The target was a GNAT family acetyltransferase from Rhodobacterales, or possibly one domain of it: MTDVATPRRAGPEDVPGIAAVLNGWIDKTDWMPRIYSADEIEGFIGAALPHRIIWVVGDPIEGYLSFDPKTAKIGALYCSRTGAGCGKALMEAAKAGRDFLWLHTNPPNSRAQAFYRREGFVPVGSEIPPEPPETVPELRMEWRR

The starting design was a helical minibinder of 63 residues: METEKQRRLRRFMQLPRSERKEKVSRFLRQLFGDDPEFIELVAEEYLKRMERRYRRYLEAEKQ

Predicted starting complex, target first:
């Protein structure tokens, strides 16, 4: 039997593991400069945790999804392995008990858009032009049960 | 003796606060996506934590 681990809500003890996923992604992503040390990245995750629901999957943690329950916004989704069902498992956790979710994606990120479309998200409205210092447009996508 | 972590903190804290906030906020937008209210909250929390850590470091350095 091959199973994706069941997602769970993260607590403060999970901050190092969440940070490891993000630091791994930064190190593997050629266009993402290593500006902050691994420890500083962990600090950002620690600062974010009180203001978001974070779902994690795996032991050790292999992926996470950051979610704002007040606005139904998905703010982040990272998995250390692609094609392993990690993103889908995390998305199912975010969908549980909800009829609506939304996010912003970047139009050039075709892999992320393909994933969101498979998950039932549809684009809404026109691209949002960047406001300085931003340089990349955003696109709102919504999921409705 | 100053550790590498303490040296990085000292360098960061030598920047004006507005520059520190801008640098952190720009990075958080790359990391968490453009969410102005969330980025503001996280950036402020992070800056305050670093300010407290640096103050304690300076006090310990004196005695």
């Amino acid at each position: 039997m091959t199973d994706v681990a069941t997602p769970r809500r993260a607590g403060p003890e999970d901050v190092p593991g969440i940070a490891a996923v993000l630091n791994g992604w930064i190190d593997k992503t050629d266009w993402m400069p290593r500006i902050y040390s691994a420890d500083e990245i962990e600090g950002f995750i620690g600062a974010a945790l009180p203001h978001r629901i974070i779902w994690v999957v795996g032991d050790p943690i292999e992926g996470y999804l950051s979610f704002d329950p007040k606005t139904a916004k998905i703010g982040a989704l990272y998995c250390s392995r692609t094609g392993a069902g990690c993103g889908k498992a995390l998305m199912e956790a975010a969908k549980a008990g909800r009829d609506f979710l939304w996010l912003h994606t970047n139009p050039p990120n075709s892999r992320a858009q393909a994933f969101y479309r498979r998950e039932g998200f549809v684009p809404v409205g026109s691209e949002i032009p960047p406001e300085p210092p931003e340089t990349v447009p955003e696109l709102r996508m919504e999921w409705r049960r | 003796m100053e550790t590498e972590k303490q040296r990085r903190l000292r360098r960061f804290m030598q920047l004006p606060r507005s520059e520190r906030k801008e640098k952190v906020s720009r990075f958080l937008r790359q990391l968490f996506g453009d969410d102005p209210e969330f980025i503001e909250l996280v950036a402020e929390e992070y800056l305050k934590r670093m300010e407290r850590r640096y103050r304690r470091y300076l006090e310990a350095e004196k005695q």

The target site combined nonpolar and charged surfaces. Helices supplied the hydrophobic L22, I41, F44, I45, A47 and A48, a loop added W31, M32, I35 and Y36, and a strand contributed Y78. Its polar residues included H51, the basic R52 and K73, and the acidic D39, E40, D68, E134 and E138. All structures and outcomes here were computed, and none was confirmed by experiment.

## Mutant 1: L31G/E45M/Y46M

The first mutant removed the side chain of binder L31 in helix 2 and replaced E45 and Y46 in helix 3 with methionines. The starting design had no reliable pose, so what these residues touched was unknown. Incorporating the edits was predicted to reduce affinity. The mutant could not be placed reliably either, leaving no contacts to explain the loss.

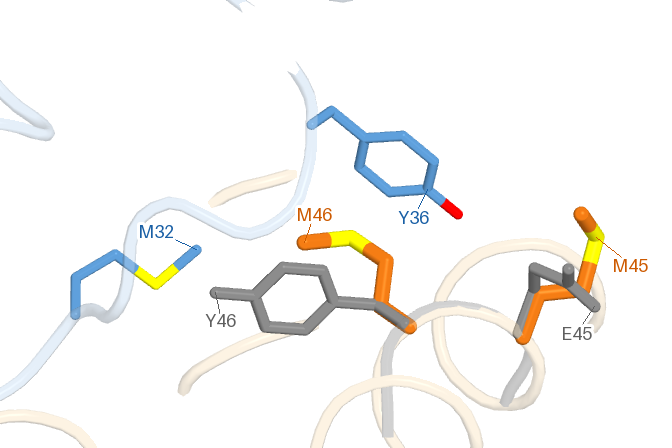
Binder edits Y46M/E45M with target M32 and Y36, the old binder overlaid on the new pose, with old side chains gray, new ones orange and target residues blue. In every panel, a dashed line is a polar contact in that particular model; some don't hold up in repeat predictions, and the text doesn't count them.

## Mutant 2: Q30I

Q30I exchanged a polar glutamine in binder helix 2, with no known partner, for a branched hydrocarbon. Predicted binding stayed about where it was. The pose remained uncertain, and the edit was not kept.

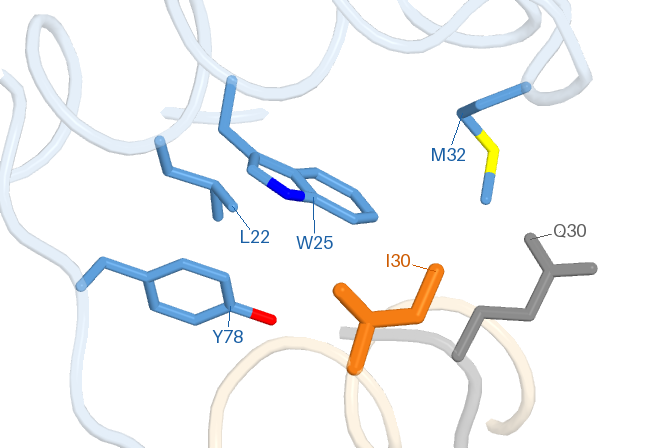
Binder edit Q30I with target L22, W25, M32 and Y78.

## Mutant 3: D34L

D34L removed a negative charge, also without an assigned contact, from the loop between binder helices 2 and 3. With this edit, the binder was expected to bind worse. Leucine is generally less at home than aspartate in an exposed turn, but there was no dependable pose to support that explanation.

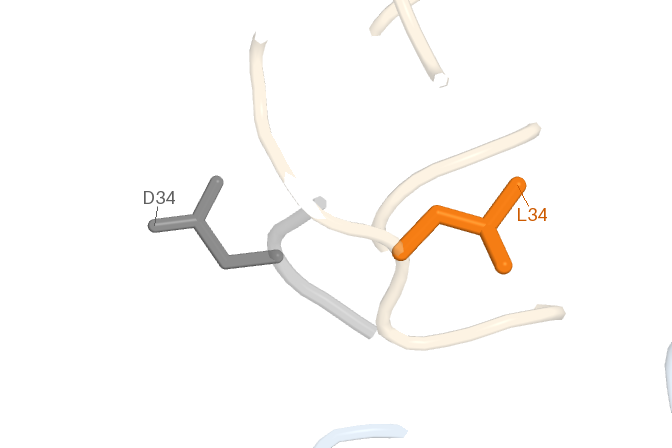
Binder edit D34L, the old binder overlaid on the new pose, with no target residue near enough to draw.

## Mutant 4: K5I/V24I/R29I/D34E

This mutant put isoleucines at binder position 5 in helix 1 and positions 24 and 29 in helix 2, and lengthened the loop's D34. The old residues had no established contacts. In predicted binding, it was a step backward from the starting design. The added hydrophobicity produced no well-defined interface, and the cause of the decline was unclear.

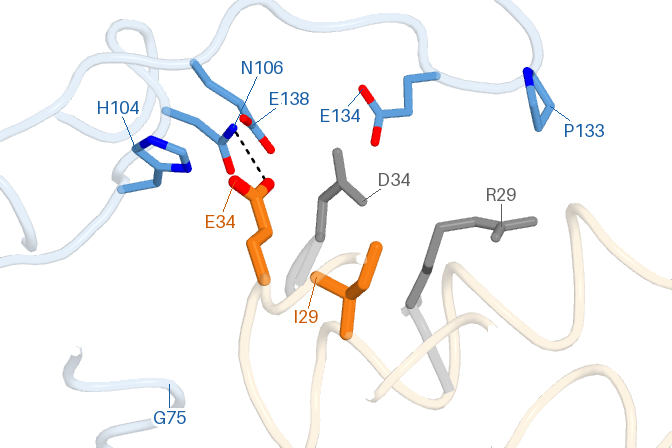
Binder edits D34E/R29I with target G75, H104, N106, P133, E134 and E138.

## Mutant 5: Y46L

Y46L took the aromatic ring and hydroxyl from a binder helix 3 residue whose partners were undetermined. With the starting design as the baseline, it lowered computed affinity. Neither pose was trustworthy, but the single edit suggested that tyrosine supplied something leucine could not.

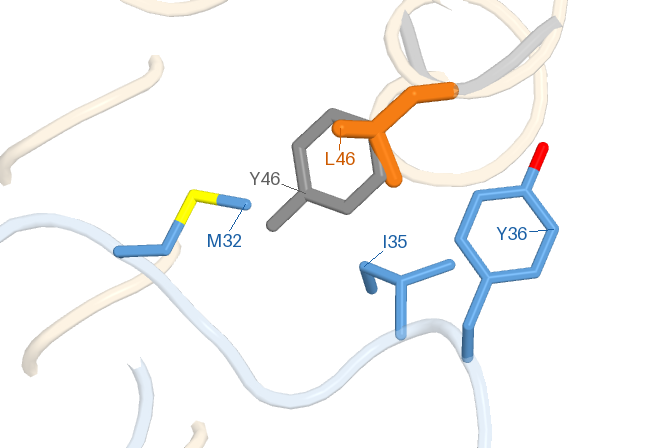
Binder edit Y46L with target M32, I35 and Y36, the old binder overlaid on the new pose.

## Mutant 6: R8H/R29N/F32M/Y46A

These edits replaced two arginines and two aromatic residues across the binder's three helices, none with a known target contact. The combination hurt modelled binding, so the starting design remained the current lead. Without a settled pose, the loss could not be traced to any one edit.

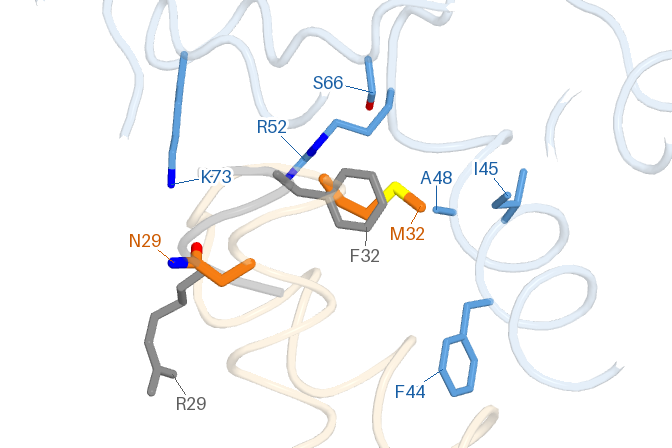
Binder edits F32M/R29N with target F44, I45, A48, R52, S66 and K73, the old binder overlaid on the new pose.

## Mutant 7: R26E/Q30I/M50R

Q30I returned alongside a charge reversal in binder helix 2 and a new positive charge in helix 3, all at positions without defined contacts. Incorporating the three was predicted to boost affinity greatly, and this mutant became the current lead.

The complex now had a well-defined pose. Binder I30 rested against target M32, binder R50 formed a salt bridge with target D39, and binder E26 only grazed target P133. Nonpolar packing and a complementary charge plausibly helped to seat the binder. Since Q30I alone had changed little, at least one of the other edits was apparently needed, though their shares could not be separated.

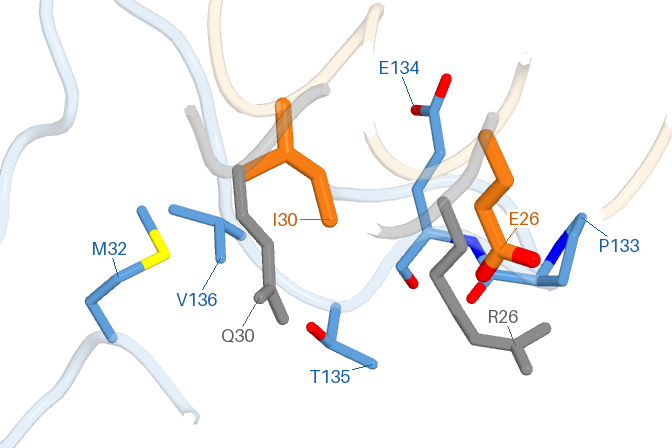
Binder edits Q30I/R26E with target M32, P133, E134, T135 and V136.

## Mutant 8: R8Y/L28E/I30E

This mutant put tyrosine in binder helix 1 and two glutamates in helix 2. Binder R8 had hydrogen-bonded to the backbone of target I35, lain against target S37 and formed a salt bridge with target E40. Binder L28 and I30 had touched target F44 and M32, respectively. Predicted binding got far worse, and the pose became unreliable. Likely causes were the lost ion pair and the cost of pressing carboxylates against nonpolar side chains.

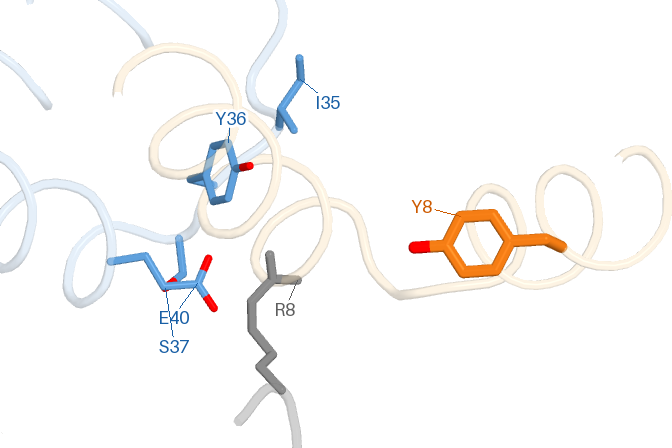
Binder edit R8Y with target I35, Y36, S37 and E40, the mutant overlaid on the earlier pose.

## Mutant 9: V24N/E26K/F38W/L41V

Of the residues edited in binder helix 2, V24 had contacted target F44 and E26 had brushed target P133. In helix 3, F38 had lain against target H51 and R52, and L41 against target H51. With all four edits, the binder was expected to bind far worse. No new contacts could be assigned. A polar amide beside target F44, or altered side-chain sizes around target H51, may have spoiled the fit.

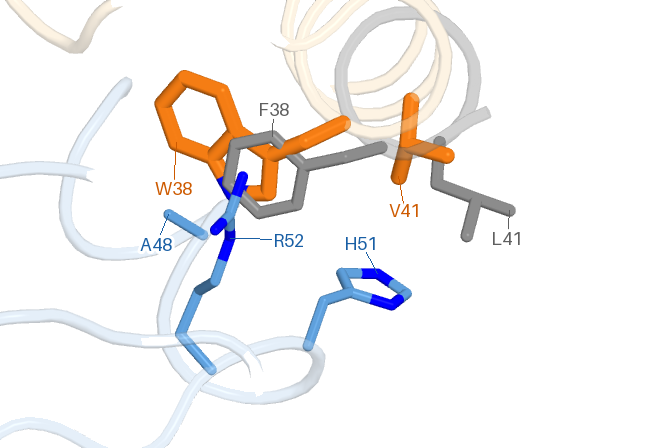
Binder edits F38W/L41V with target A48, H51 and R52.

## Mutant 10: L31I

L31I replaced a binder helix 2 leucine, which had rested on target L22, with its isomer. In predicted binding, this was a large step backward from the current lead, and the mutant had no dependable pose. Isoleucine branches nearer the backbone and can pack differently, but the contacts did not explain so large an effect in this sequence.

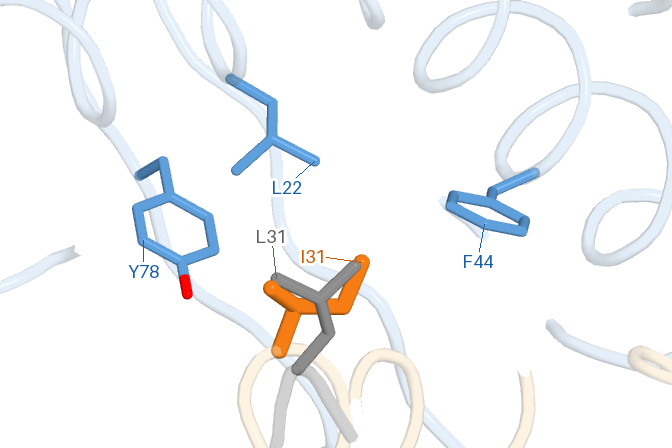
Binder edit L31I with target L22, F44 and Y78.

## Mutant 11: F12Q/K23R/D34N/E45D

These edits were spread along the binder. F12 in helix 1 had lacked a steady target contact, K23 in helix 2 had made a backbone hydrogen bond to target Y36, loop residue D34 had skimmed target K73 and E138, and E45 in helix 3 had touched target A47. With the current lead as the baseline, the set raised computed affinity and was carried forward.

The new residues made modest contacts: binder Q12, R23 and N34 lightly touched target E40, Y36 and K73, respectively, while D45 stayed against target A47. Elsewhere, binder K5 turned its contact with target D39 into a salt bridge, and binder V24 and F32 gained packing against target Y36 and F44, respectively. Binder R8 lost its contact with target S37, as did binder F27 with target I35. The gain may have come from this general resettling, with no single edit identifiable as its source.

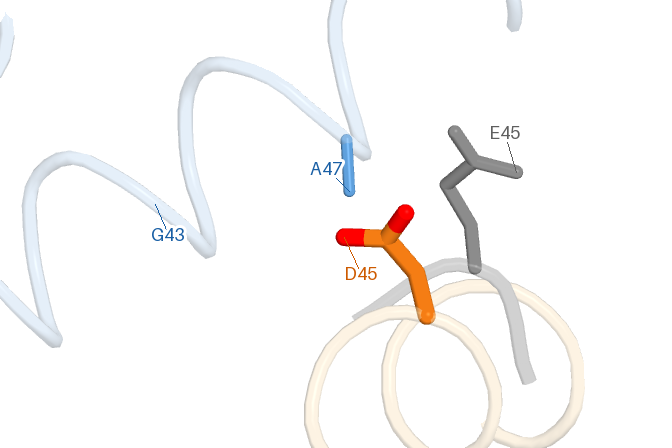
Binder edit E45D with target G43 and A47.

## Mutant 12: L31I

L31I was made again, now in the new lead, where binder L31 still lay against target L22. It helped modelled binding and was kept. Binder I31 preserved that packing and added a backbone hydrogen bond to target Y78, a plausible source of the gain. The contrast with mutant 10 showed that the effect depended on the rest of the sequence. The four intervening edits may have positioned helix 2 to accommodate the different branching.

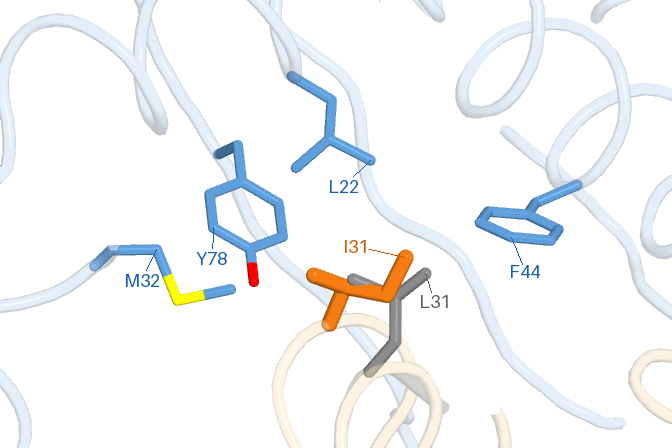
Binder edit L31I with target L22, M32, F44 and Y78.

## Mutant 13: D35N/F38Y/L41G/V42I

This mutant altered the binder's loop and the start of helix 3. Binder D35 had formed a salt bridge with target R52, though near the like-charged target D68. Binder F38 had covered target A48, H51 and R52, L41 had met target H51, and V42 had met target F44 and A47. Incorporating the edits was predicted to reduce affinity sharply, and the pose became uncertain. Any relief of charge repulsion was probably outweighed by the lost salt bridge, disturbed packing or glycine's tendency to weaken helices.

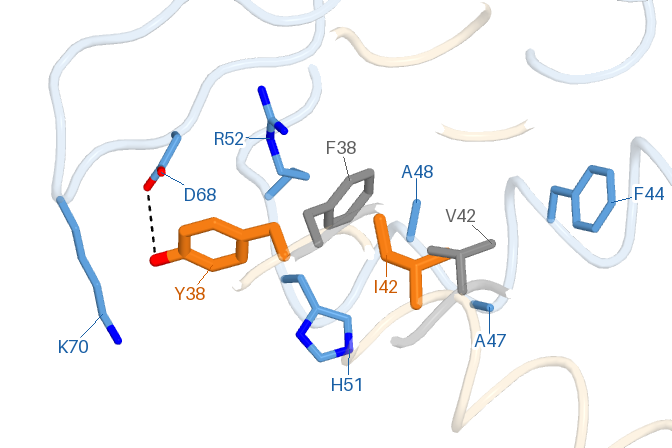
Binder edits F38Y/V42I with target F44, A47, A48, H51, R52, D68 and K70.

## Mutant 14: I30Y/F32M/D35N/Y46L

Among the residues replaced here, binder I30 had nestled against target W31 and M32, binder F32 against target F44, I45 and A48, and binder D35 had paired with target R52. Binder Y46 had contacted target Y36, E40 and F44, with a hydrogen bond to that glutamate. Predicted binding got much worse, and no reliable pose remained. Losing two aromatic rings, a hydrogen-bonding group and an ion pair could account for this, as could crowding at binder position 30.

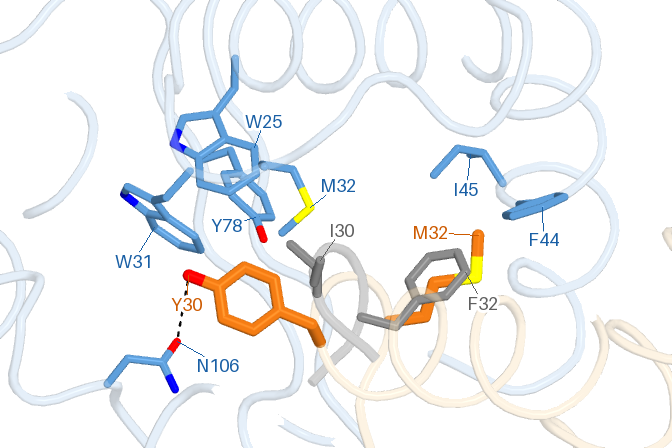
Binder edits F32M/I30Y with target W25, W31, M32, F44, I45, Y78 and N106.

## Mutant 15: E22R/R29F/Y46K

Two edits fell in binder helix 2, where E22 had no lasting target contact and R29 had only brushed target P133 and E134. The third replaced Y46, the partner of target Y36, E40 and F44. With these edits, the binder was expected to bind far worse. Its placement was too uncertain to show new contacts. Lysine could in principle pair with target E40, but it lacks tyrosine's flat packing surface. That made Y46K a likely, though unisolated, contributor, consistent with the decline of every other mutant lacking Y46.

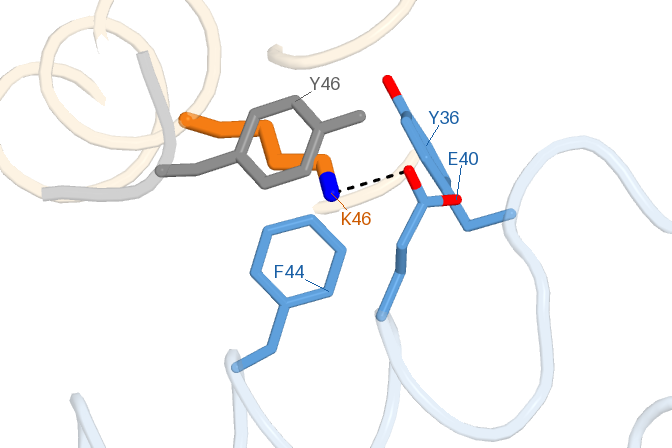
Binder edit Y46K with target Y36, E40 and F44.

## Mutant 16: R49E

R49E reversed a charge in binder helix 3, at a residue with no persistent target contact. In predicted binding, it was a step backward from the current lead. Binder E49 found no steady partner either, although binder Q12 gained a hydrogen bond to target E40. Direct contacts did not explain the loss, and longer-range repulsion from target D39 and E40 was only a possibility.

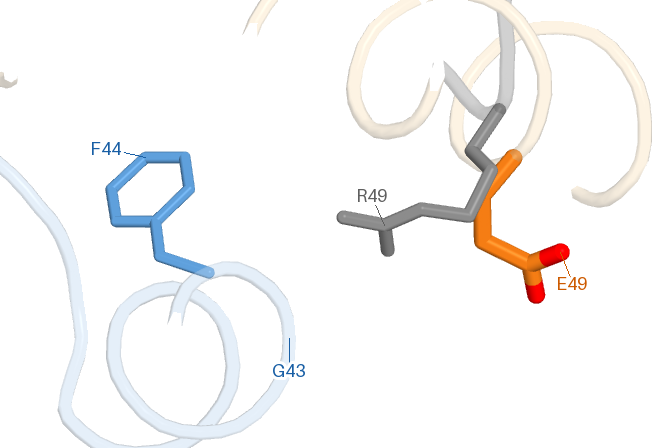
Binder edit R49E with target G43 and F44.

## The final design and the target's preferences

The best design was mutant 12, which carried F12Q/K23R/R26E/Q30I/L31I/D34N/E45D/M50R. Its interface was modelled with confidence, and it was predicted to bind far better than the start.

Its sequence was: METEKQRRLRRQMQLPRSERKERVSEFLRIIFGNDPEFIELVAEDYLKRRERRYRRYLEAEKQ

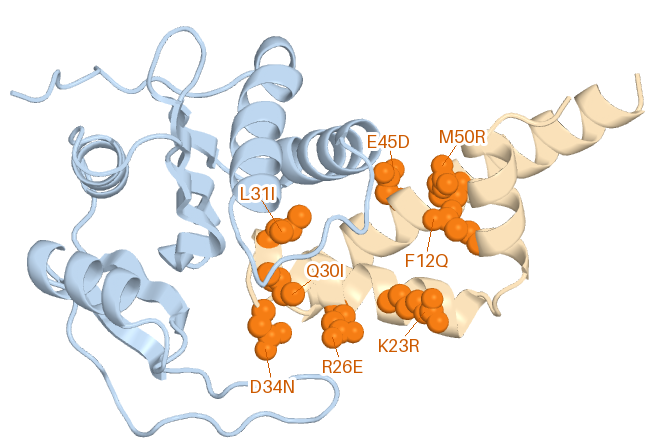
The whole final complex, with the target pale blue, the binder pale orange and side chains that differ from the start as orange spheres.

The predictions favored a hydrophobic binder face centered on target F44, built from aliphatic V24, L28 and V42 and aromatic F27, F32 and Y46. Tyrosine suited position 46, where it also hydrogen-bonded to target E40. Binder I30 extended this face to target W31 and M32, I31 to target L22, and F38 and L41 to target H51.

Around that face, the favored design offered complementary polar groups. Positive binder K5 paired with target D39, and R8 and R50 with target E40 in the final model. Acidic binder D35 paired with target R52, and N34 hydrogen-bonded to target E134.

The predictions argued against replacing binder Y46 or making position 49 acidic. On the weaker evidence of combined edits, they also disfavored polar or charged residues at binder positions 24, 28 and 30, glycine in the contacting helices, and loss of R8, F32, D35 or F38. At position 31, the preference between leucine and isoleucine depended on the surrounding sequence.